A phenylalanine on a loop near the start of the target's chain is the landmark of this binding site. Around it lie a mostly hydrophobic patch of strand and loop residues and a rim of charged side chains. The target is the molybdopterin synthase sulfur carrier subunit from Bacillales, and the binder is a helical miniprotein of 68 residues. All the complexes described here were computer models, and every binding outcome is a prediction drawn from them.

Target sequence: MINVLLFAGIREKAGRDTIRCERKGITVGELKLWLAETYPELADDMKRVMIAVNEEFADDSTVLKDGDQVAVIPPVSGG

Starting binder: SDEEERREIMRELDSLILEATRQYLEAKDGEDDELAKALAEMAAEMFKKALRAYAKVIEEAEEEEDDQ

Here is the predicted structure of the unmutated complex.
Amino acid sequence: MINVLLFAGIREKAGRDTIRCERKGITVGELKLWLAETYPELADDMKRVMIAVNEEFADDSTVLKDGDQVAVIPPVSGG
Amino acid sequence: SDEEERREIMRELDSLILEATRQYLEAKDGEDDELAKALAEMAAEMFKKALRAYAKVIEEAEEEEDDQ
């Protein structure tokens, strides 16, 4: 299970602090697509977010493992 | 209340997480520069600490729900 942490405007849009994803063997890029499809209110945000995996910034090609924590960080240039 | 206090803490951590991310992005573009590398590492460390605190707040709230 992948545990997704939400912050600031994204947390507010989703109405929750976390999302749990049961997908296996996916990349960060694939997780973003899953989030956009599963939570349409976040779809536009997923195009511009910064991702950290287990407290380290990661790019879309990073492969996620069971038990990983993923932070979805809103774009900082907008503020 | 405990819930209002928790939300206030989370908003403060939002600000820290966003600022640490911003500083990391600004510094990492100078990766051939020793000062830029040091600044990026400092921003990444600040990010880790703020994120760790944020996750702990969520974990404590979930434990309270599970005790019901």

In the starting model, the binder's I17, L51 and Y54 gathered around that phenylalanine, the target's F7. Helix 1 of the binder also lay against the target's M50 and the loop carrying P74 and V76, while helix 2 crossed the target's A52 and E55. Each design was made from the current lead, initially this starting binder, and compared with it. Mutations always refer to the binder.

## Design 1: Two amides on helix 1

M10N+Y24Q came out behind in the prediction. The binder's M10 had rested against the target's D17, whereas asparagine only grazed the target's R11. Further along, Y24 had covered the target's M50 and F57, and glutamine kept only F57. Helix 2 picked up a salt bridge from K48 to the target's E56 and a contact from Y54 to the target's L6. Losing nonpolar cover may have outweighed these gains, though neither mutation was tested alone.

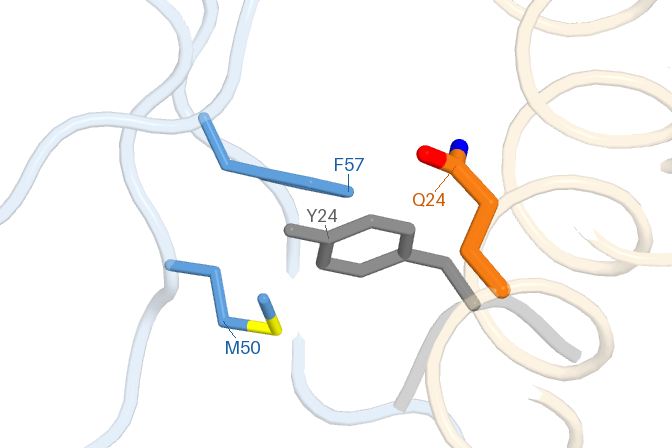
Y24Q beside the target's M50 and F57, with the old side chain in gray, the new one in orange and target residues in blue. Each close-up shows one of several predicted models, with close polar atoms joined by dashes; only those that persist from model to model count as bonds in the text.

## Design 2: Positions 18 and 25

L18I+L25R was predicted to strengthen binding. On helix 1, isoleucine met the target's P74 and V76 just as leucine had, and arginine took over the contact with the target's M50. The binder's T21 lost touch with V76. Arginine can lay its aliphatic stem on a methionine while its charge stays in water, but the contacts did not explain the gain or show which mutation supplied it. This design became the current lead, and both mutations were carried forward.

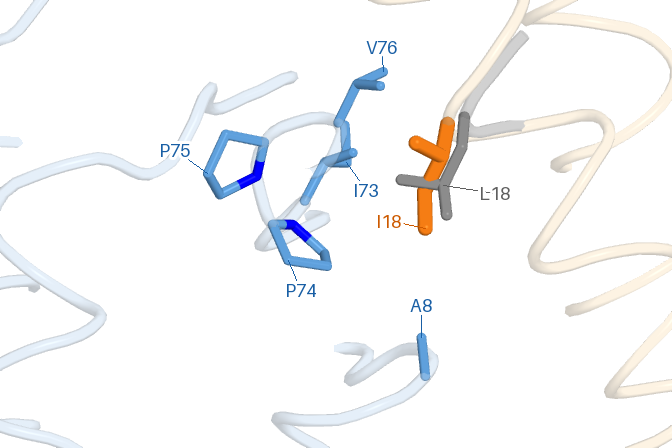
L18I with the target's A8, I73, P74, P75 and V76.

## Design 3: Leucine at position 47

F47L was predicted to be neutral. From helix 2, the phenylalanine had reached the target's A52, E55, F57 and I73, while leucine touched only F57. Elsewhere, the binder's R7 formed a salt bridge with the target's D17 but also approached the target's positively charged R11. A smaller hydrophobic residue was apparently tolerated despite the lost contacts. The current lead stayed in place.

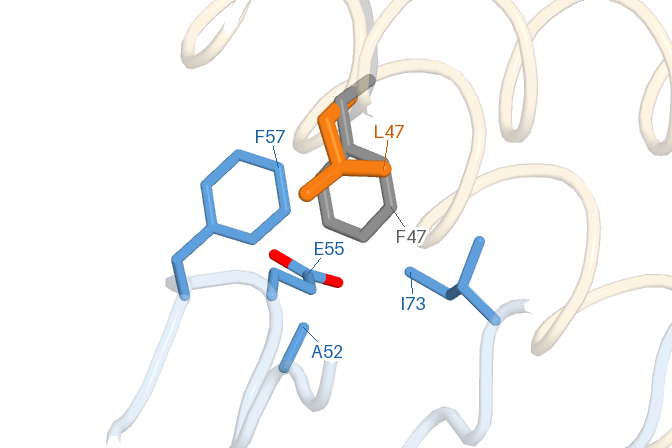
F47L with the target's A52, E55, F57 and I73.

## Design 4: Positions 44 and 54

With A44K+Y54V, both on helix 2, predicted affinity decreased. Lysine reached the target's F57 from a position that had made no lasting contact. Valine still touched the target's F7, but it could not replace the tyrosine's hydrogen bonds to the target's R11 and L6 backbone. Those lost bonds are a plausible cause, although the lysine may have contributed.

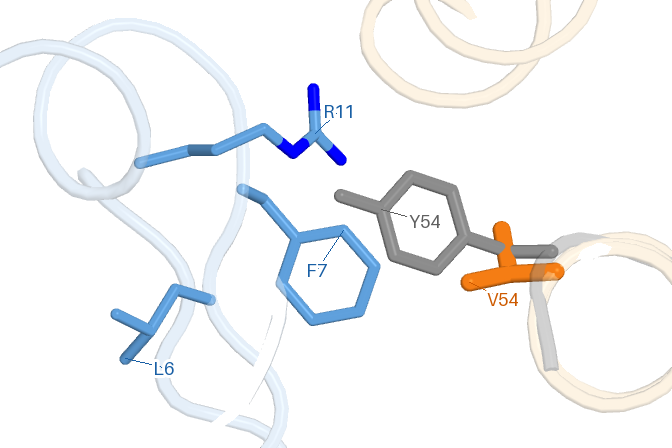
Y54V with the target's L6, F7 and R11.

## Design 5: Isoleucine at position 21

T21I was predicted to weaken binding sharply. The threonine on helix 1 sat against the target's M50, F57 and I73. Isoleucine kept these neighbors and added V76, but the binder's I18 lost the target's P74. A greasier residue looks natural in such a hydrophobic spot, yet this one may have disturbed how the helix sat against the loop.

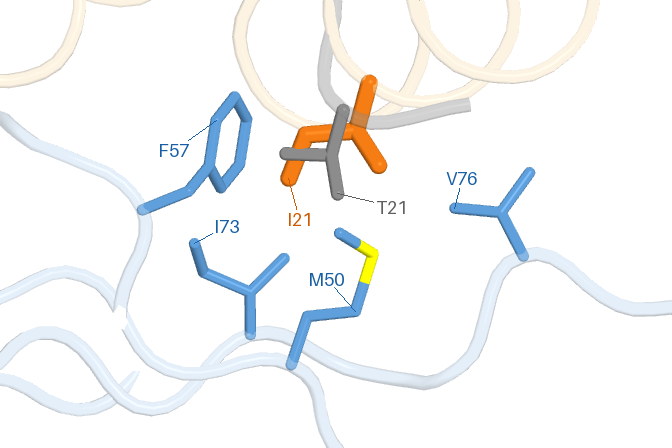
T21I among the target's M50, F57, I73 and V76.

## Design 6: A longer acid at position 14

The modelled interface deteriorated with D14E. On helix 1, aspartate nestled against the target's A8, hydrogen-bonded to its backbone and formed a salt bridge with the target's R11. Glutamate preserved both polar links but leaned on F7 instead of A8, and the binder's I58 lost the target's D17. With the charge unchanged, the likely problem was reach: an extra methylene had to fit between the same partners.

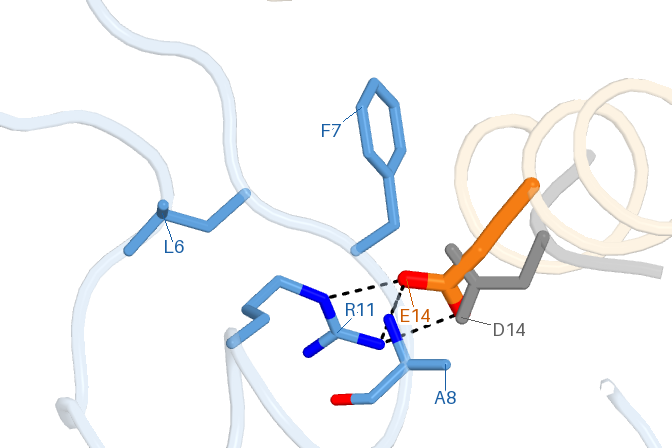
D14E with the target's L6, F7, A8 and R11.

## Design 7: Tryptophan at position 21

T21W was predicted to be deleterious. Tryptophan retained the target's M50 and F57 but exchanged I73 for V76, and the binder's F47 lost the target's E55. The ring may have been unable to settle where threonine did. Still, it cost less than the smaller isoleucine, so bulk alone could not explain this position.

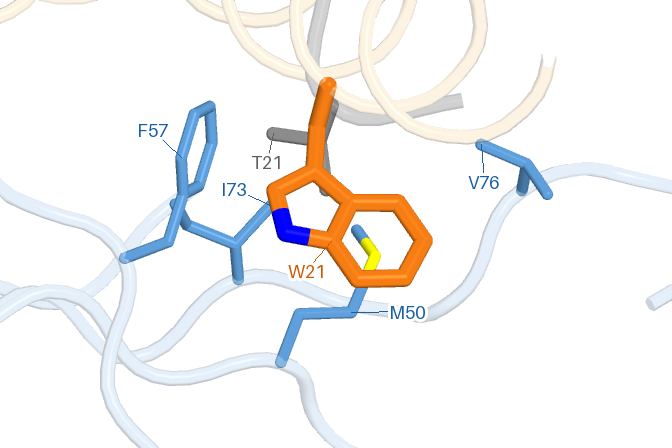
T21W with the target's M50, F57, I73 and V76.

## Design 8: An aromatic at position 17

I17F came out far behind in the prediction. In the current lead, this helix 1 isoleucine touched the target's F7 and I73. With phenylalanine, the model gave no reliable placement, leaving no new contacts to interpret. One possibility is that the space could not accommodate a rigid ring.

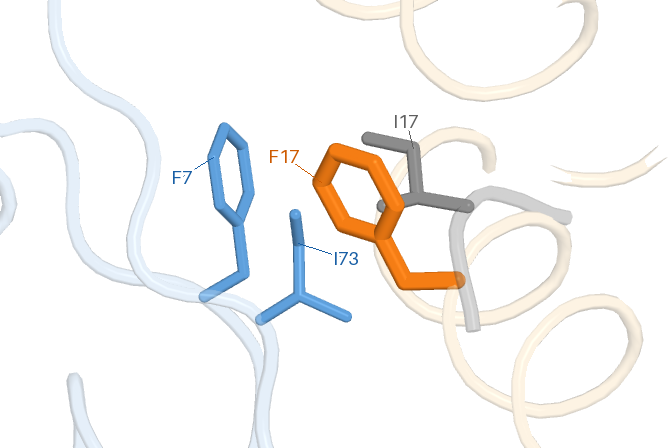
I17F with the target's F7 and I73.

## Design 9: Valine at position 17

Predicted affinity fell with I17V. Valine touched the same target residues, F7 and I73, but being a carbon shorter, it probably filled the space less completely. Together with the phenylalanine result, this suggested a site closely matched to isoleucine.

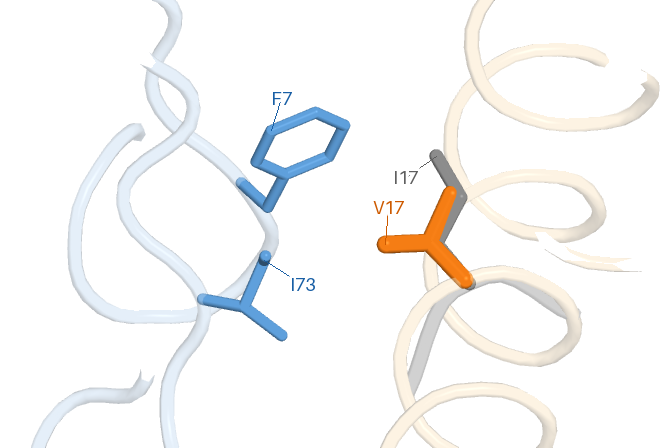
I17V with the target's F7 and I73.

## Design 10: Positions 47 and 58

F47Y+I58R was predicted to be strongly deleterious. Tyrosine kept the target's A52, E55 and I73 but lost F57. Further along helix 2, I58 had lain against the target's D17 and T18, and arginine traded that packing for a salt bridge to D17. The binder's L51 also lost the target's A71. The new charge pair did not rescue the design, but this comparison could not divide the blame between the mutations.

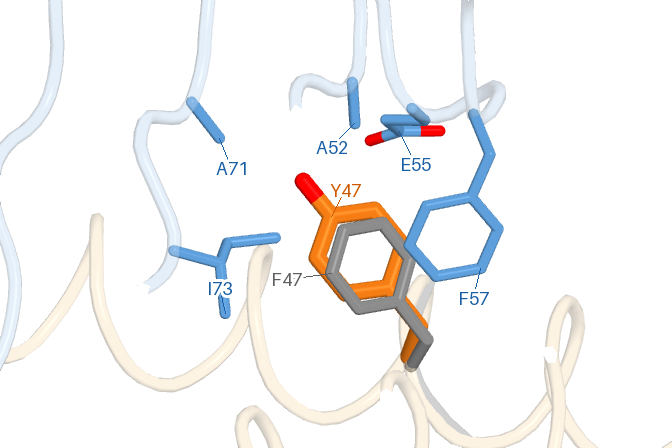
F47Y with the target's A52, E55, F57, A71 and I73.

## Design 11: An aromatic at position 51

L51F was predicted to weaken binding. The leucine on helix 2 fitted among the target's F7, E55 and A71. Phenylalanine kept them all and extended to the target's L5, so lost contacts were not the explanation. The flat, larger ring may simply have matched the surface less well.

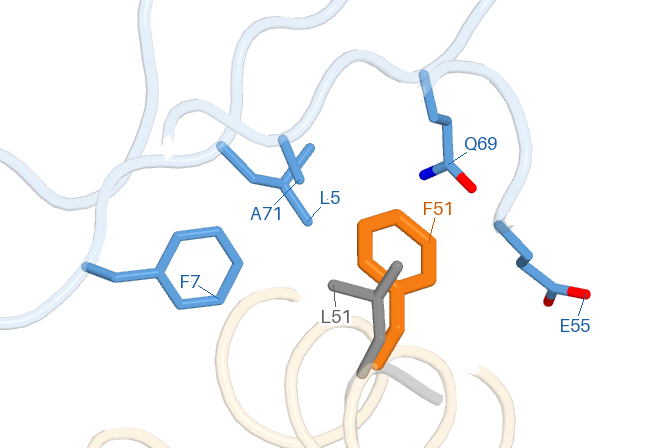
L51F with the target's L5, F7, E55, Q69 and A71.

## Design 12: Positions 18 and 21

With I18F+T21V, the modelled interface deteriorated severely. Phenylalanine kept the target's P74 and reached A8, I73 and S77, but it let go of V76, as did the binder's R22. Valine, nearly threonine's shape without the hydroxyl, retained the target's M50, F57 and I73. Meanwhile, the binder's Y54 gained contact with the target's L6, and the binder's R7 neared the target's R11. Either a poorer hold on the V76 loop or the missing hydroxyl could have been responsible.

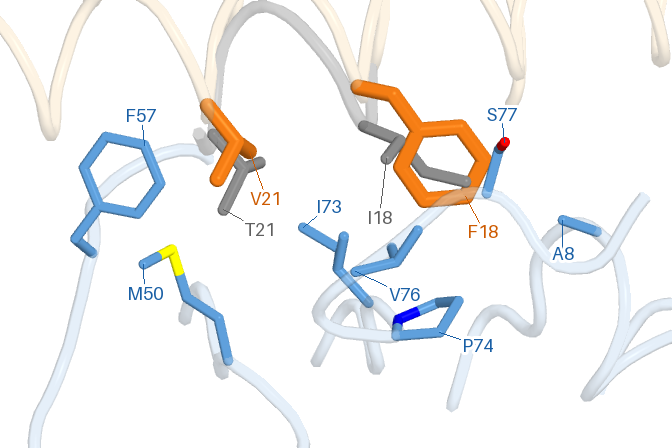
I18F+T21V with the target's A8, M50, F57, I73, P74, V76 and S77.

## Design 13: Tyrosine at position 47

F47Y by itself caused a large decrease in predicted affinity. Tyrosine touched the target's A52, E55, F57 and I73, just as phenylalanine had. Since leucine was tolerated here, the added hydroxyl may have been crowded, or shielded from water without a partner. This mutation could have accounted for the result of design 10, leaving the effect of I58R unknown.

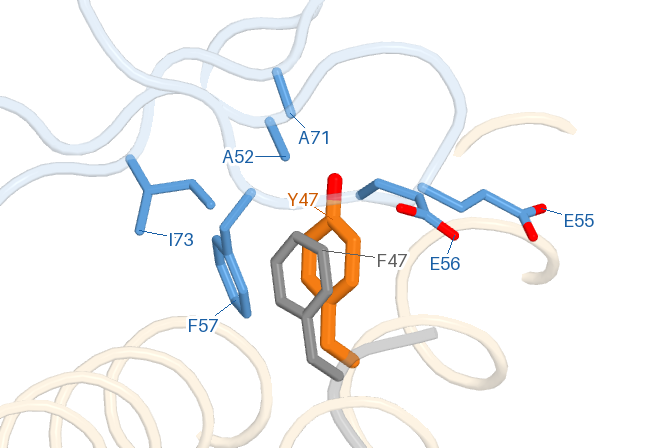
F47Y with the target's A52, E55, E56, F57, A71 and I73.

## Design 14: Positions 10 and 11

M10H+R11E finished far behind the current lead in the prediction. In the lead, M10 on helix 1 only brushed the target's R11 and D17, while histidine settled against that arginine. The binder's own R11 had also skimmed the target's R11, and glutamate made no persistent contact in its place. Reversing the charge therefore produced no salt bridge, but these modest changes did not explain so large a loss.

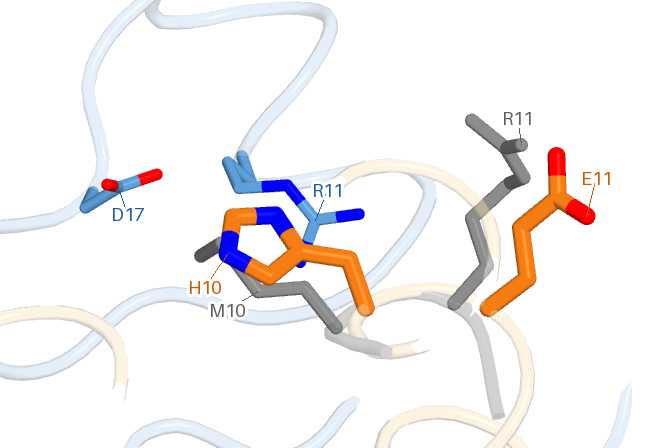
M10H+R11E near the target's R11 and D17.

## Design 15: Lysine at position 51

Predicted affinity decreased with L51K. Lysine formed a salt bridge with the target's E55 but gave up leucine's packing against F7, E55 and A71. The binder's R52 lost its own bridge to E55, and its Y54 lost the target's F7. New contacts arose from the binder's M10, A43 and F47 to the target's F7, F57 and A71, respectively. The lysine seems to have merely replaced an existing charge pair while sacrificing hydrophobic fit.

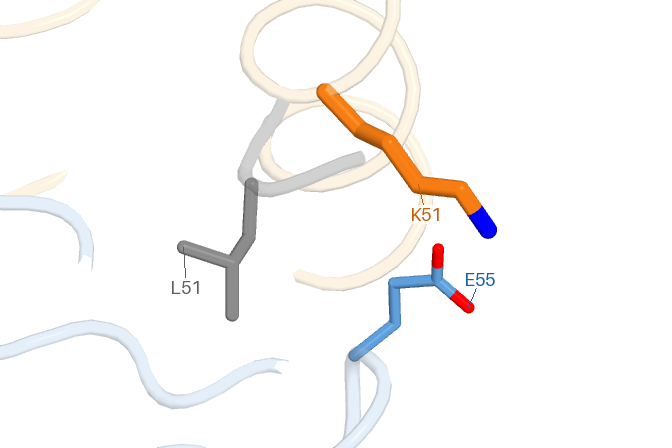
L51K beside the target's E55, with the old binder superimposed on the new pose.

## Design 16: An aromatic at position 50

A50F was predicted to be beneficial. Neither alanine nor phenylalanine at this helix 2 position made sustained contact with the target. The binder's R7 gained a salt bridge to the target's D17 and approached the target's R11, but the same changes had accompanied the neutral F47L. The contacts thus left the gain unexplained, although the ring might have helped the binder's helices pack together. The mutation was kept.

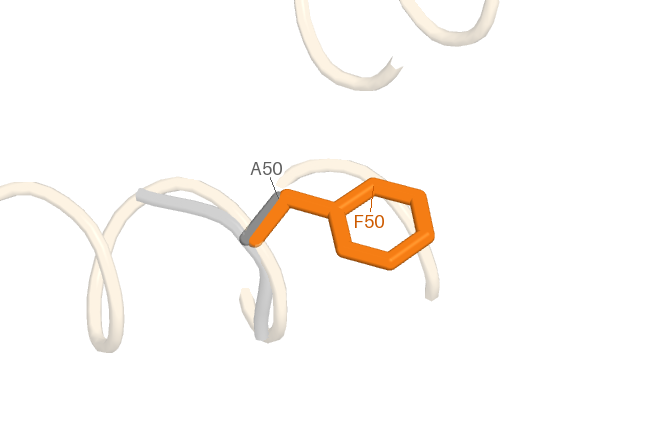
A50F, with no target residue close enough to be drawn.

## What the predictions favor

The best design overall was L18I+L25R+A50F. It came out ahead of the starting binder in the prediction, with a confidently modelled interface.

Final binder: SDEEERREIMRELDSLIIEATRQYREAKDGEDDELAKALAEMAAEMFKKFLRAYAKVIEEAEEEEDDQ

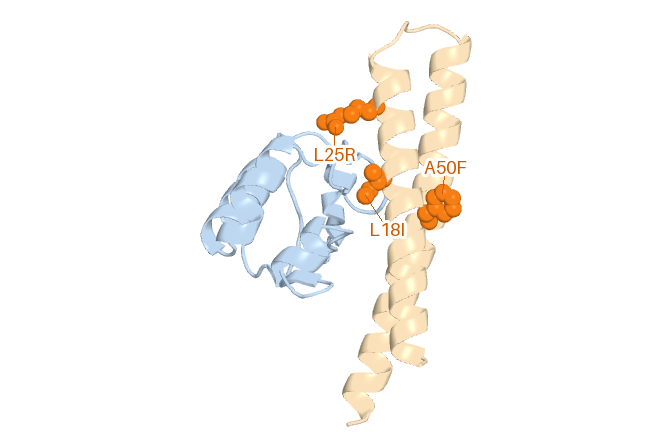
The whole final complex, with the target in pale blue, the binder in pale orange and the side chains that differ from the start as orange spheres.

Around the target's F7, the predictions favor closely fitted aliphatic residues: isoleucine at binder position 17 and leucine at 51. Beside them, they favor a short acid at 14 and probably tyrosine at 54, both able to hydrogen-bond to the target's loop backbone and engage its R11.

On the patch formed by the target's M50, F57 and I73, the models prefer threonine at binder position 21 and a hydrocarbon side chain, phenylalanine or leucine, at 47. Tyrosine at 24, isoleucine at 18 against the target's P74 and V76, and arginine at 25 are worth keeping, though that evidence came only from paired mutations. Phenylalanine at 50 is favored away from the interface.

The predictions argue against aromatic rings at 17, 21 and 51, isoleucine at 21, a shorter residue at 17, a longer acid at 14, a hydroxyl on the ring at 47 and lysine at 51. On this target, they favor preserving a close fit over adding contacts or salt bridges at its expense.